User: What is the starting design, and how does it sit on its target?

Reply: It is a nanobody against small ribosomal subunit protein bS20 from Nitrospirota. Computation, not measurement, supplies the structures and decides whether a mutation strengthens, weakens or maintains binding.

User: Here are the sequences, each numbered sequentially rather than by an antibody scheme.

Target: MVTKRTTVKKRSRSVLKRIRQNEKRRLRNQAWRTRIKTVVKKVEELIVKNDKESVKTALNEAIKVINRAASKGIIHKNAASRKISKLMRKLATVN

Starting binder: QVQLVESGGGPVEAGGSLRLSCAASGRPSGIAVAAWFRQAPGKEREFLSVLLGSGGSTSIADSVKGRFTMSRDPAKITVYLQMNGLKPEDTAVYYCAAQVSYRVGGSTETVDSLDWGQGTQVTVSS

Computed backbone of the complex, before any changes:
Amino acid sequence: MVTKRTTVKKRSRSVLKRIRQNEKRRLRNQAWRTRIKTVVKKVEELIVKNDKESVKTALNEAIKVINRAASKGIIHKNAASRKISKLMRKLATVN
Amino acid sequence: QVQLVESGGGPVEAGGSLRLSCAASGRPSGIAVAAWFRQAPGKEREFLSVLLGSGGSTSIADSVKGRFTMSRDPAKITVYLQMNGLKPEDTAVYYCAAQVSYRVGGSTETVDSLDWGQGTQVTVSS
Repeated sequence: MVTKRTTVKKRSRSVLKRIRQNEKRRLRNQAWRTRIKTVVKKVEELIVKNDKESVKTALNEAIKVINRAASKGIIHKNAASRKISKLMRKLATVN
Repeated sequence: QVQLVESGGGPVEAGGSLRLSCAASGRPSGIAVAAWFRQAPGKEREFLSVLLGSGGSTSIADSVKGRFTMSRDPAKITVYLQMNGLKPEDTAVYYCAAQVSYRVGGSTETVDSLDWGQGTQVTVSS
């Protein structure tokens, strides 16, 4: 009969591997989400400053980062659409 | 730089419908992101809708929600704006903006700045 303690030990190698893989994936996802926040904040700051040339460059990067994150499954596609929609509304105010 | 061509505008009676198209020039593998805007004379540019090439629900402005729908042809590098129940207040030049995707060595790359097309005039009469 496999006891609770024996079952835990027998599964500890595969459980530890899954834990390591989950932590690695979680840290990667956190890094992507942080990068998204950074590029979005930069666009928003440049729009407030009305720096038209820098806004174009920053917006291109932000959309690239958000779209790649969505295609990699880091964020849901609907969340990416909402983030880009907010940026596009703000872009419309820059002449 | 991507060349965008809007089409499908024109005069229409109030209550009518139009379908706008936006096509990207060149040979991209797809559109990474596309958006519709409009600008009436003497007014600020207004965001209408955005769609991601990766999928997901379209986002649409409250001012046209329920009347305008954005879509794309998955087999083509073309996006659409279906406009129903048109009002004189919808009279404007309609623009699309897009970033395109290319396949490079088995990966997808987003290139080119998000830039406006030249626009297509929509004129809604009473």

Which parts meet?

Reply: The binder lies against a helical surface. Its framework residues Phe37, Phe47 and Trp116 cover target Met88, Arg89, Leu91 and Ala92. Its CDR2 loop meets the target from Lys77 to Ser85, while CDR1 and CDR3 reach target Asn60, Ile63 and Asn67.

User: The first trial changes binder alanine 35 to leucine, serine 57 to alanine and serine 59 to leucine. What happens?

Reply: The predicted effect is strongly negative, and no reliable pose emerges. Ala35 in CDR1 ordinarily rests on target Met88, while the CDR2 serines hydrogen-bond to target Asn78, Ser81 and Ser85. Lost hydroxyls or added bulk could be responsible.

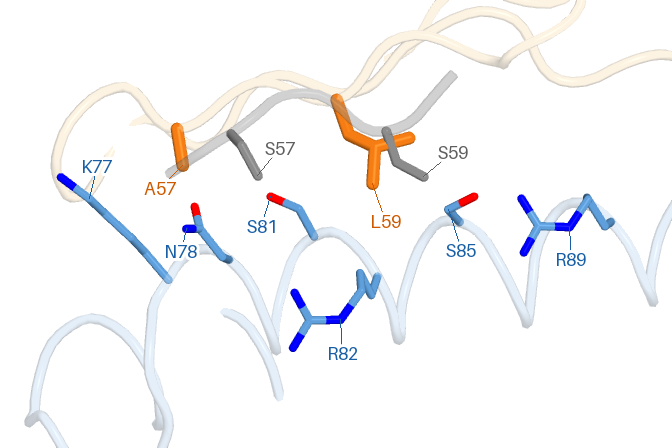
Serine 59 to leucine and serine 57 to alanine near target Asn78, Ser81 and Ser85, with old side chains gray, new ones orange and target residues blue. Only one of the repeated predictions is pictured each time, with dashes for its possible hydrogen bonds; the text counts only contacts that most of the models share.

User: What about glutamine 99 to glutamate, in CDR3?

Reply: That is predicted to be very harmful. Gln99 hydrogen-bonds to target Asn60 and lies against Ile63; the variant has no dependable pose. Glutamate keeps the shape but trades a hydrogen-bond donor for a charge, probably costly beside a hydrophobic residue.

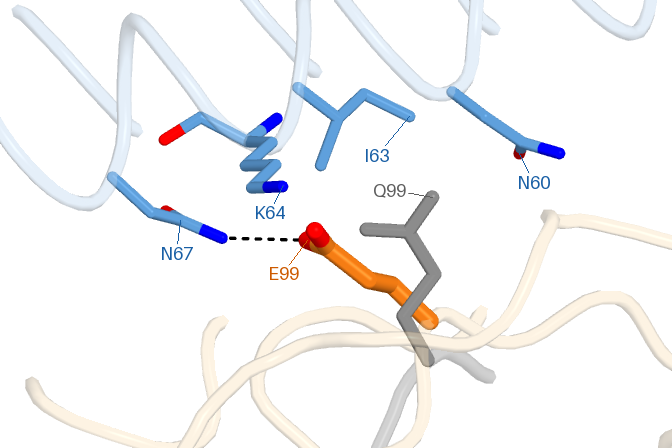
Glutamine 99 to glutamate beside target Asn60 and Ile63.

User: And serine 57 to alanine, threonine 110 to isoleucine and leucine 114 to serine?

Reply: Predicted affinity is far lower, with placement uncertain. Besides Ser57's hydroxyl, this removes a CDR3 leucine that grazes target Leu59, Ile63 and Met88. Thr110 only brushes target Lys64. The mutations' shares cannot be separated.

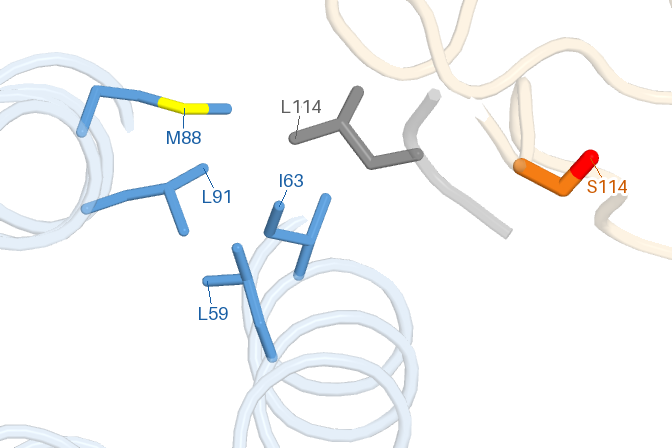
Leucine 114 to serine, overlaid on the earlier pose near target Leu59, Ile63 and Met88.

User: Next come alanine 32 to valine, alanine 35 to methionine and leucine 52 to isoleucine.

Reply: They are predicted to destabilize the complex. Val32 rests against target Asn67, replacing a backbone hydrogen bond, and Met35 keeps the contact with target Met88. Ile52 touches target Lys77 and Ser81, giving up Ala80 and Ile84. Several CDR2 backbone bonds disappear, which the new contacts apparently fail to offset.

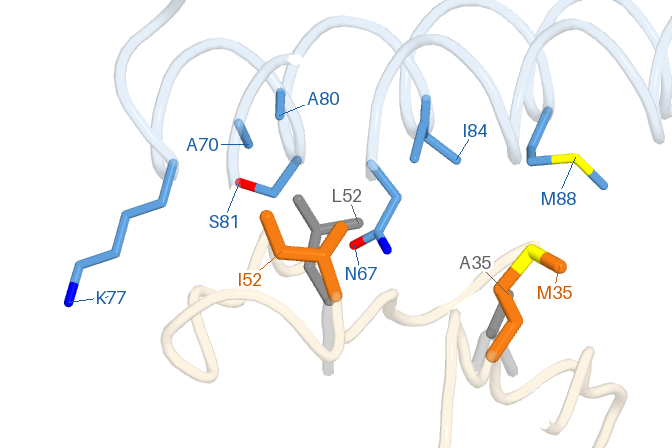
Leucine 52 to isoleucine and alanine 35 to methionine near target Lys77, Ser81 and Met88.

User: How about alanine 35 to valine, glycine 56 to leucine and serine 113 to aspartate?

Reply: The predicted effect is negative. Val35 still meets target Met88, and Asp113 in CDR3 gains a salt bridge to target Lys64. But Leu56 makes no lasting contact, and backbone bonds to target Asn67, Lys77 and Asn78 vanish. Replacing the flexible glycine may distort CDR2.

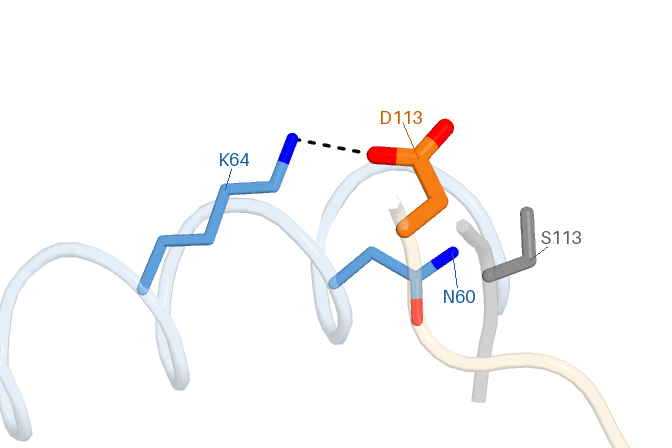
Serine 113 to aspartate beside target Asn60 and Lys64.

User: Suppose we change alanine 35 to aspartate and leucine 114 to arginine?

Reply: This is predicted to destabilize the complex severely, leaving no trustworthy pose. Both original residues lie by target Met88, so the likely difficulty is burying charge against a hydrophobic patch.

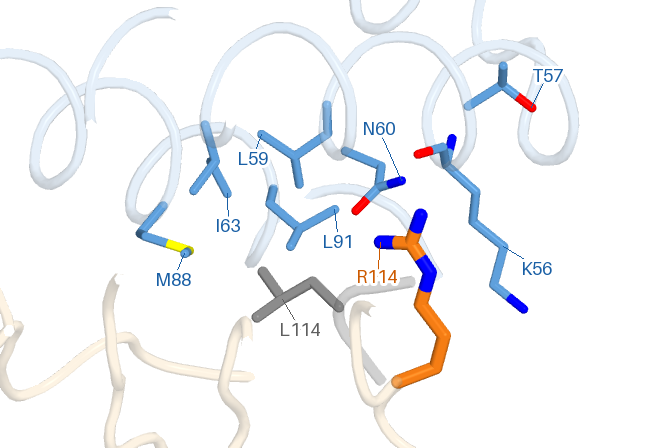
Leucine 114 to arginine, overlaid on the earlier pose near target Leu59, Met88 and Leu91.

User: What of alanine 32 to leucine, serine 54 to arginine and glycine 55 to arginine?

Reply: Predicted affinity is lower. Positions 32 and 54 lose their backbone bonds to target Asn67 and Lys77, and binder Ser57 loses its backbone bonds too. Arg55, like the glycine, only skims target Lys77, whose positive charge may repel the arginines.

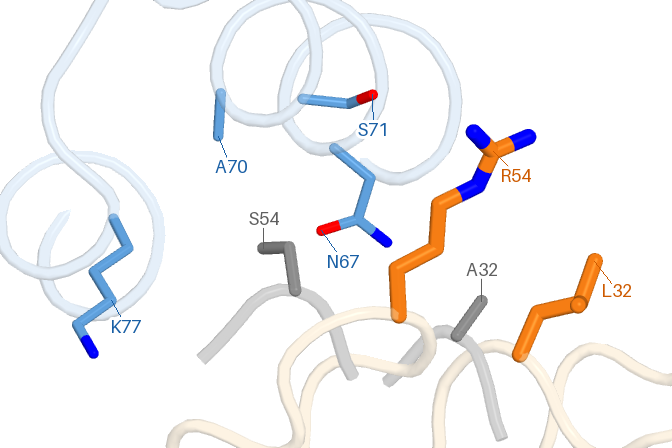
Serine 54 to arginine and alanine 32 to leucine near target Asn67 and Lys77.

User: And valine 33 to lysine with leucine 114 to serine?

Reply: The pair is predicted to be very harmful, and no credible pose results. Val33 in CDR1 sits against target Ile63, which Leu114 also brushes. A charge and a small polar group plausibly make poor cover for it.

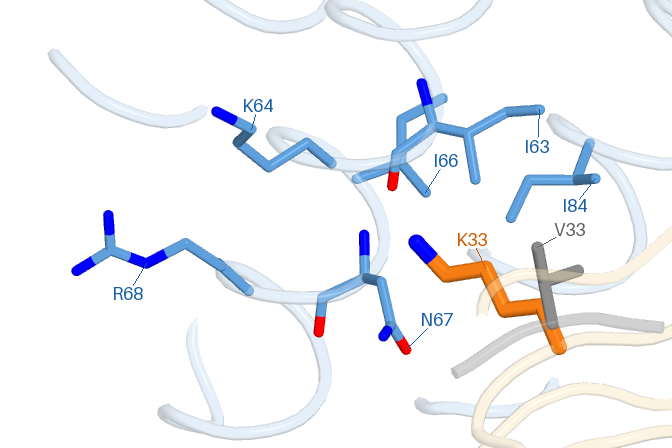
Valine 33 to lysine, overlaid on the earlier pose near target Ile63 and Lys64.

User: What does threonine 110 to alanine do?

Reply: It is predicted to be helpful, and this variant replaces the starting design as the incumbent, the best so far. Thr110 grazes target Lys64, whereas Ala110 has no persistent contact. Neighboring binder Val111 now leans on that lysine and forms a backbone hydrogen bond with it, so the smaller residue may let CDR3 settle.

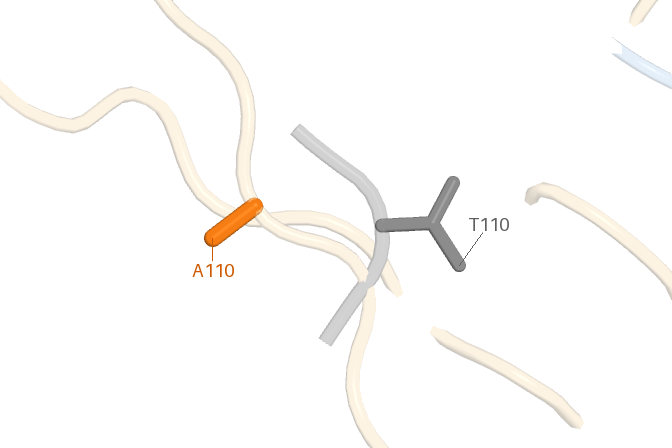
Threonine 110 to alanine, with the old binder overlaid on the new pose and no target residue close enough to draw.

User: From there, what about valine 33 to asparagine and glycine 55 to phenylalanine?

Reply: They are predicted to stabilize the complex, and both enter the incumbent. Where glycine hardly reaches, Phe55 spreads over target Lys77, Ala80, Ser81 and Ile84. Asn33 gives up valine's packing on target Ile63 and Ile84. The pose shifts: binder Ala32 loses its bond to target Asn67, while framework Arg45 gains one to the backbone of target Val94.

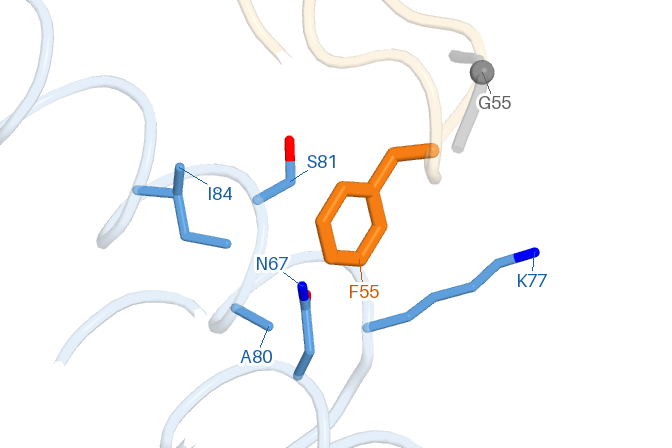
Glycine 55 to phenylalanine near target Lys77, Ala80, Ser81 and Ile84, with the old binder overlaid on the new pose.

User: Then leucine 52 to lysine and glutamine 99 to glutamate?

Reply: Predicted affinity is much lower, with no settled pose. Glu99 alone has a similar effect earlier, so the cost of replacing Leu52, which covers target Ser81, Ile84 and Ser85, is unclear.

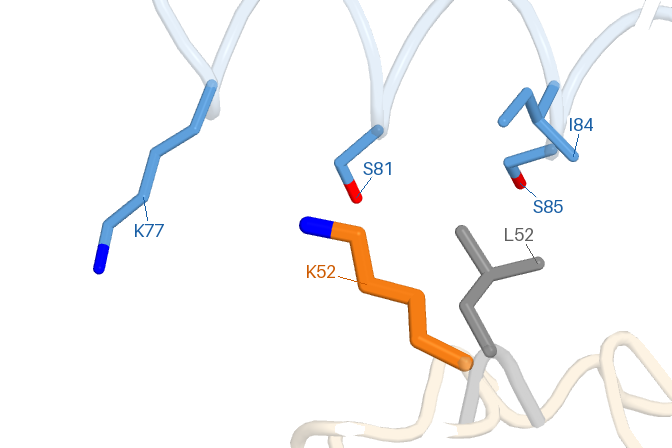
Leucine 52 to lysine, overlaid on the earlier pose near target Ser81, Ile84 and Ser85.

User: What if we revert phenylalanine 55 to glycine?

Reply: The predicted effect is negative. Glycine loses the ring's contacts with target Lys77, Ala80, Ser81 and Ile84. This isolates Phe55 as a contributor, presumably because it shields that surface from water.

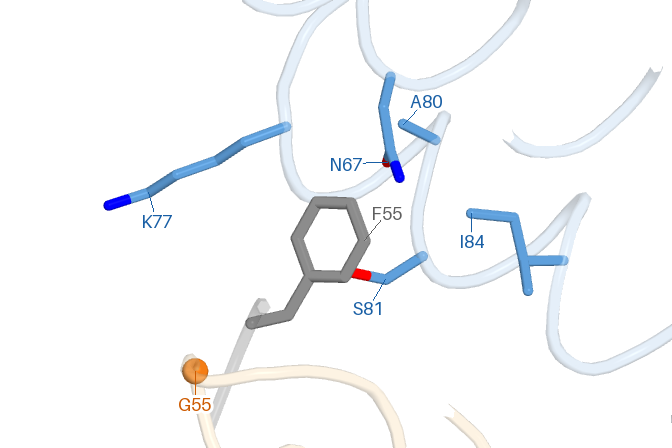
Phenylalanine 55 to glycine near target Lys77, Ala80, Ser81 and Ile84.

User: And aspartate 112 to serine, in CDR3?

Reply: It is predicted to be harmless but no improvement, so the incumbent stays. A backbone bond to target Asn60 fades to a light touch, while binder Ser57 gains a bond to target Ser81. The aspartate's charge seems dispensable.

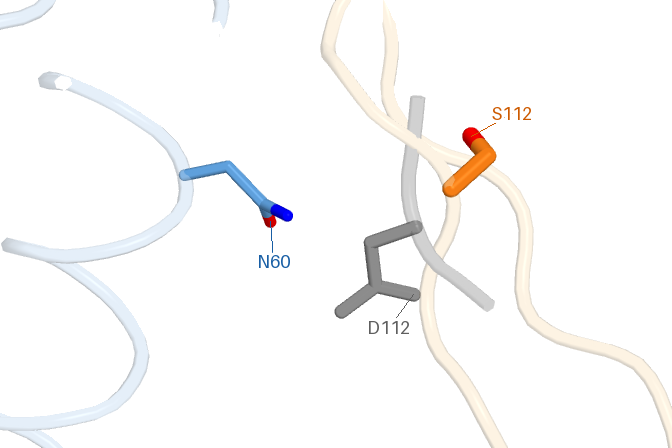
Aspartate 112 to serine beside target Asn60.

User: How does phenylalanine 55 to glycine fare alongside leucine 114 to phenylalanine?

Reply: Predicted affinity is lower. Phe114 keeps leucine's contacts with target Lys56 and Leu59 and adds Met88 and Leu91, but that apparently cannot compensate for the missing ring at 55.

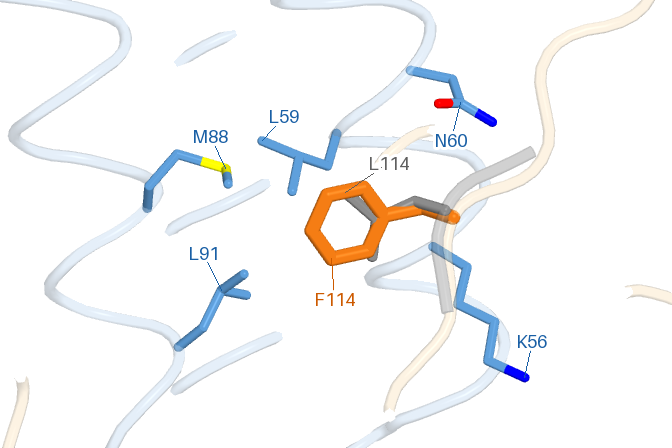
Leucine 114 to phenylalanine among target Lys56, Leu59, Met88 and Leu91.

User: What about leucine 52 to phenylalanine, serine 59 to threonine and alanine 97 to isoleucine?

Reply: The predicted effect is strongly negative. The pose shifts as Phe52 reaches toward target Ile66 and Asn67, and binder Phe55 loses target Ala80 and Ser81. Thr59 meets target Ser85, while Ile97 in CDR3 stays marginal. The neighboring rings may compete for space.

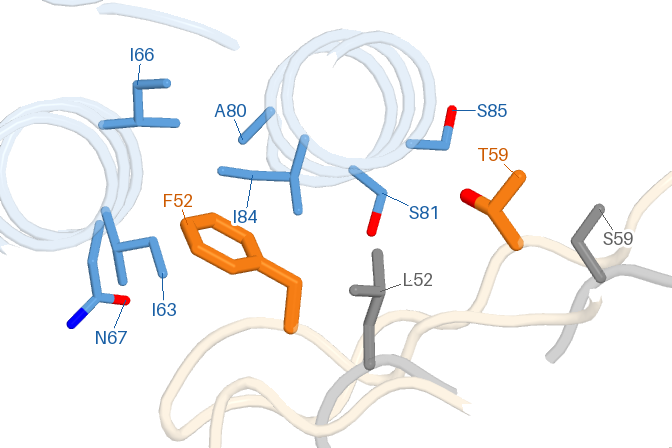
Leucine 52 to phenylalanine and serine 59 to threonine near target Ile66, Asn67 and Ser85.

User: And serine 29 to valine, leucine 52 to isoleucine and serine 113 to aspartate?

Reply: The combination is predicted to be helpful and becomes the incumbent. Position 29 in CDR1 stays off the target, and Ile52 narrows its contact to target Ile84. Where serine only brushes target Asn60, Asp113 hydrogen-bonds to it and Thr57, and lies against target Lys56. That network may explain the gain, but Ile52 and Asp113 each appear in earlier losing trials, so context seems to matter.

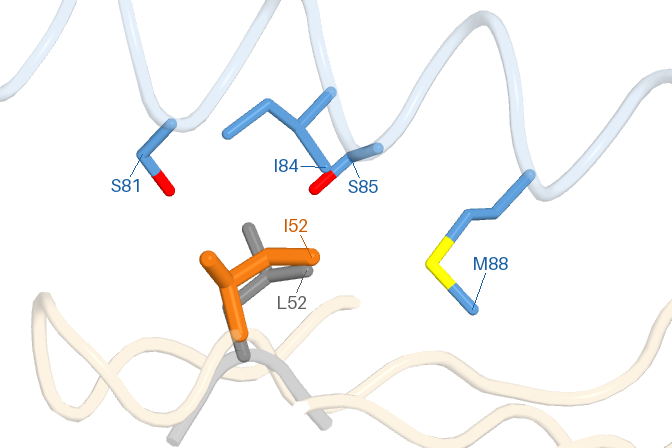
Leucine 52 to isoleucine beside target Ile84.

User: Which design is best overall?

Reply: This one, carrying Val29, Asn33, Ile52, Phe55, Ala110 and Asp113. Its predicted affinity is far higher than the starting design's, and its interface is modelled confidently.

Final binder: QVQLVESGGGPVEAGGSLRLSCAASGRPVGIANAAWFRQAPGKEREFLSVLIGSFGSTSIADSVKGRFTMSRDPAKITVYLQMNGLKPEDTAVYYCAAQVSYRVGGSTEAVDDLDWGQGTQVTVSS

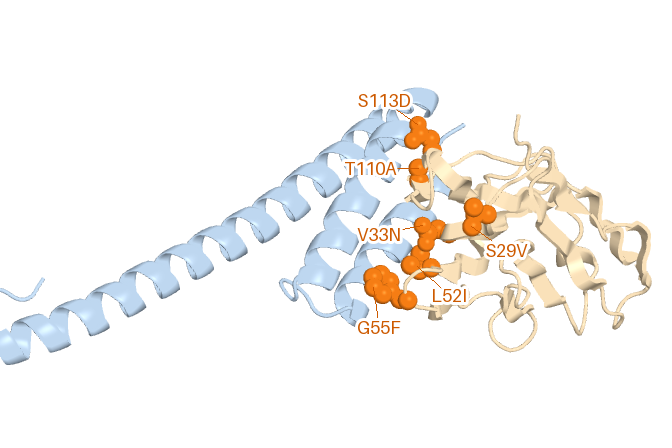
The final complex, with target pale blue, binder pale orange and side chains differing from the start as orange spheres.

User: So what does this target want from a binder?

Reply: The predictions favor hydrophobic cover with polar partners alongside. Binder Phe37, Val50, Leu114 and Trp116 cover the patch of target Leu59, Met88, Leu91 and Ala92. An aromatic at 55 suits target Lys77, Ala80 and Ser81, with an aliphatic residue at 52 against Ile84. Target Asn60 pairs with neutral Gln99 and with Asp113, while binder serines 54, 57 and 59 bond to target Asn67, Ser81 and Arg89. Alanine is favored over threonine at 110.

The clearest things to avoid are glutamate at 99 and glycine at 55. With less certainty, because the mutations come in groups, the predictions also disfavor charges at 33, 35, 52 or 114, serine at 114, arginines near target Lys77, and extra bulk at 32, 35 or 52.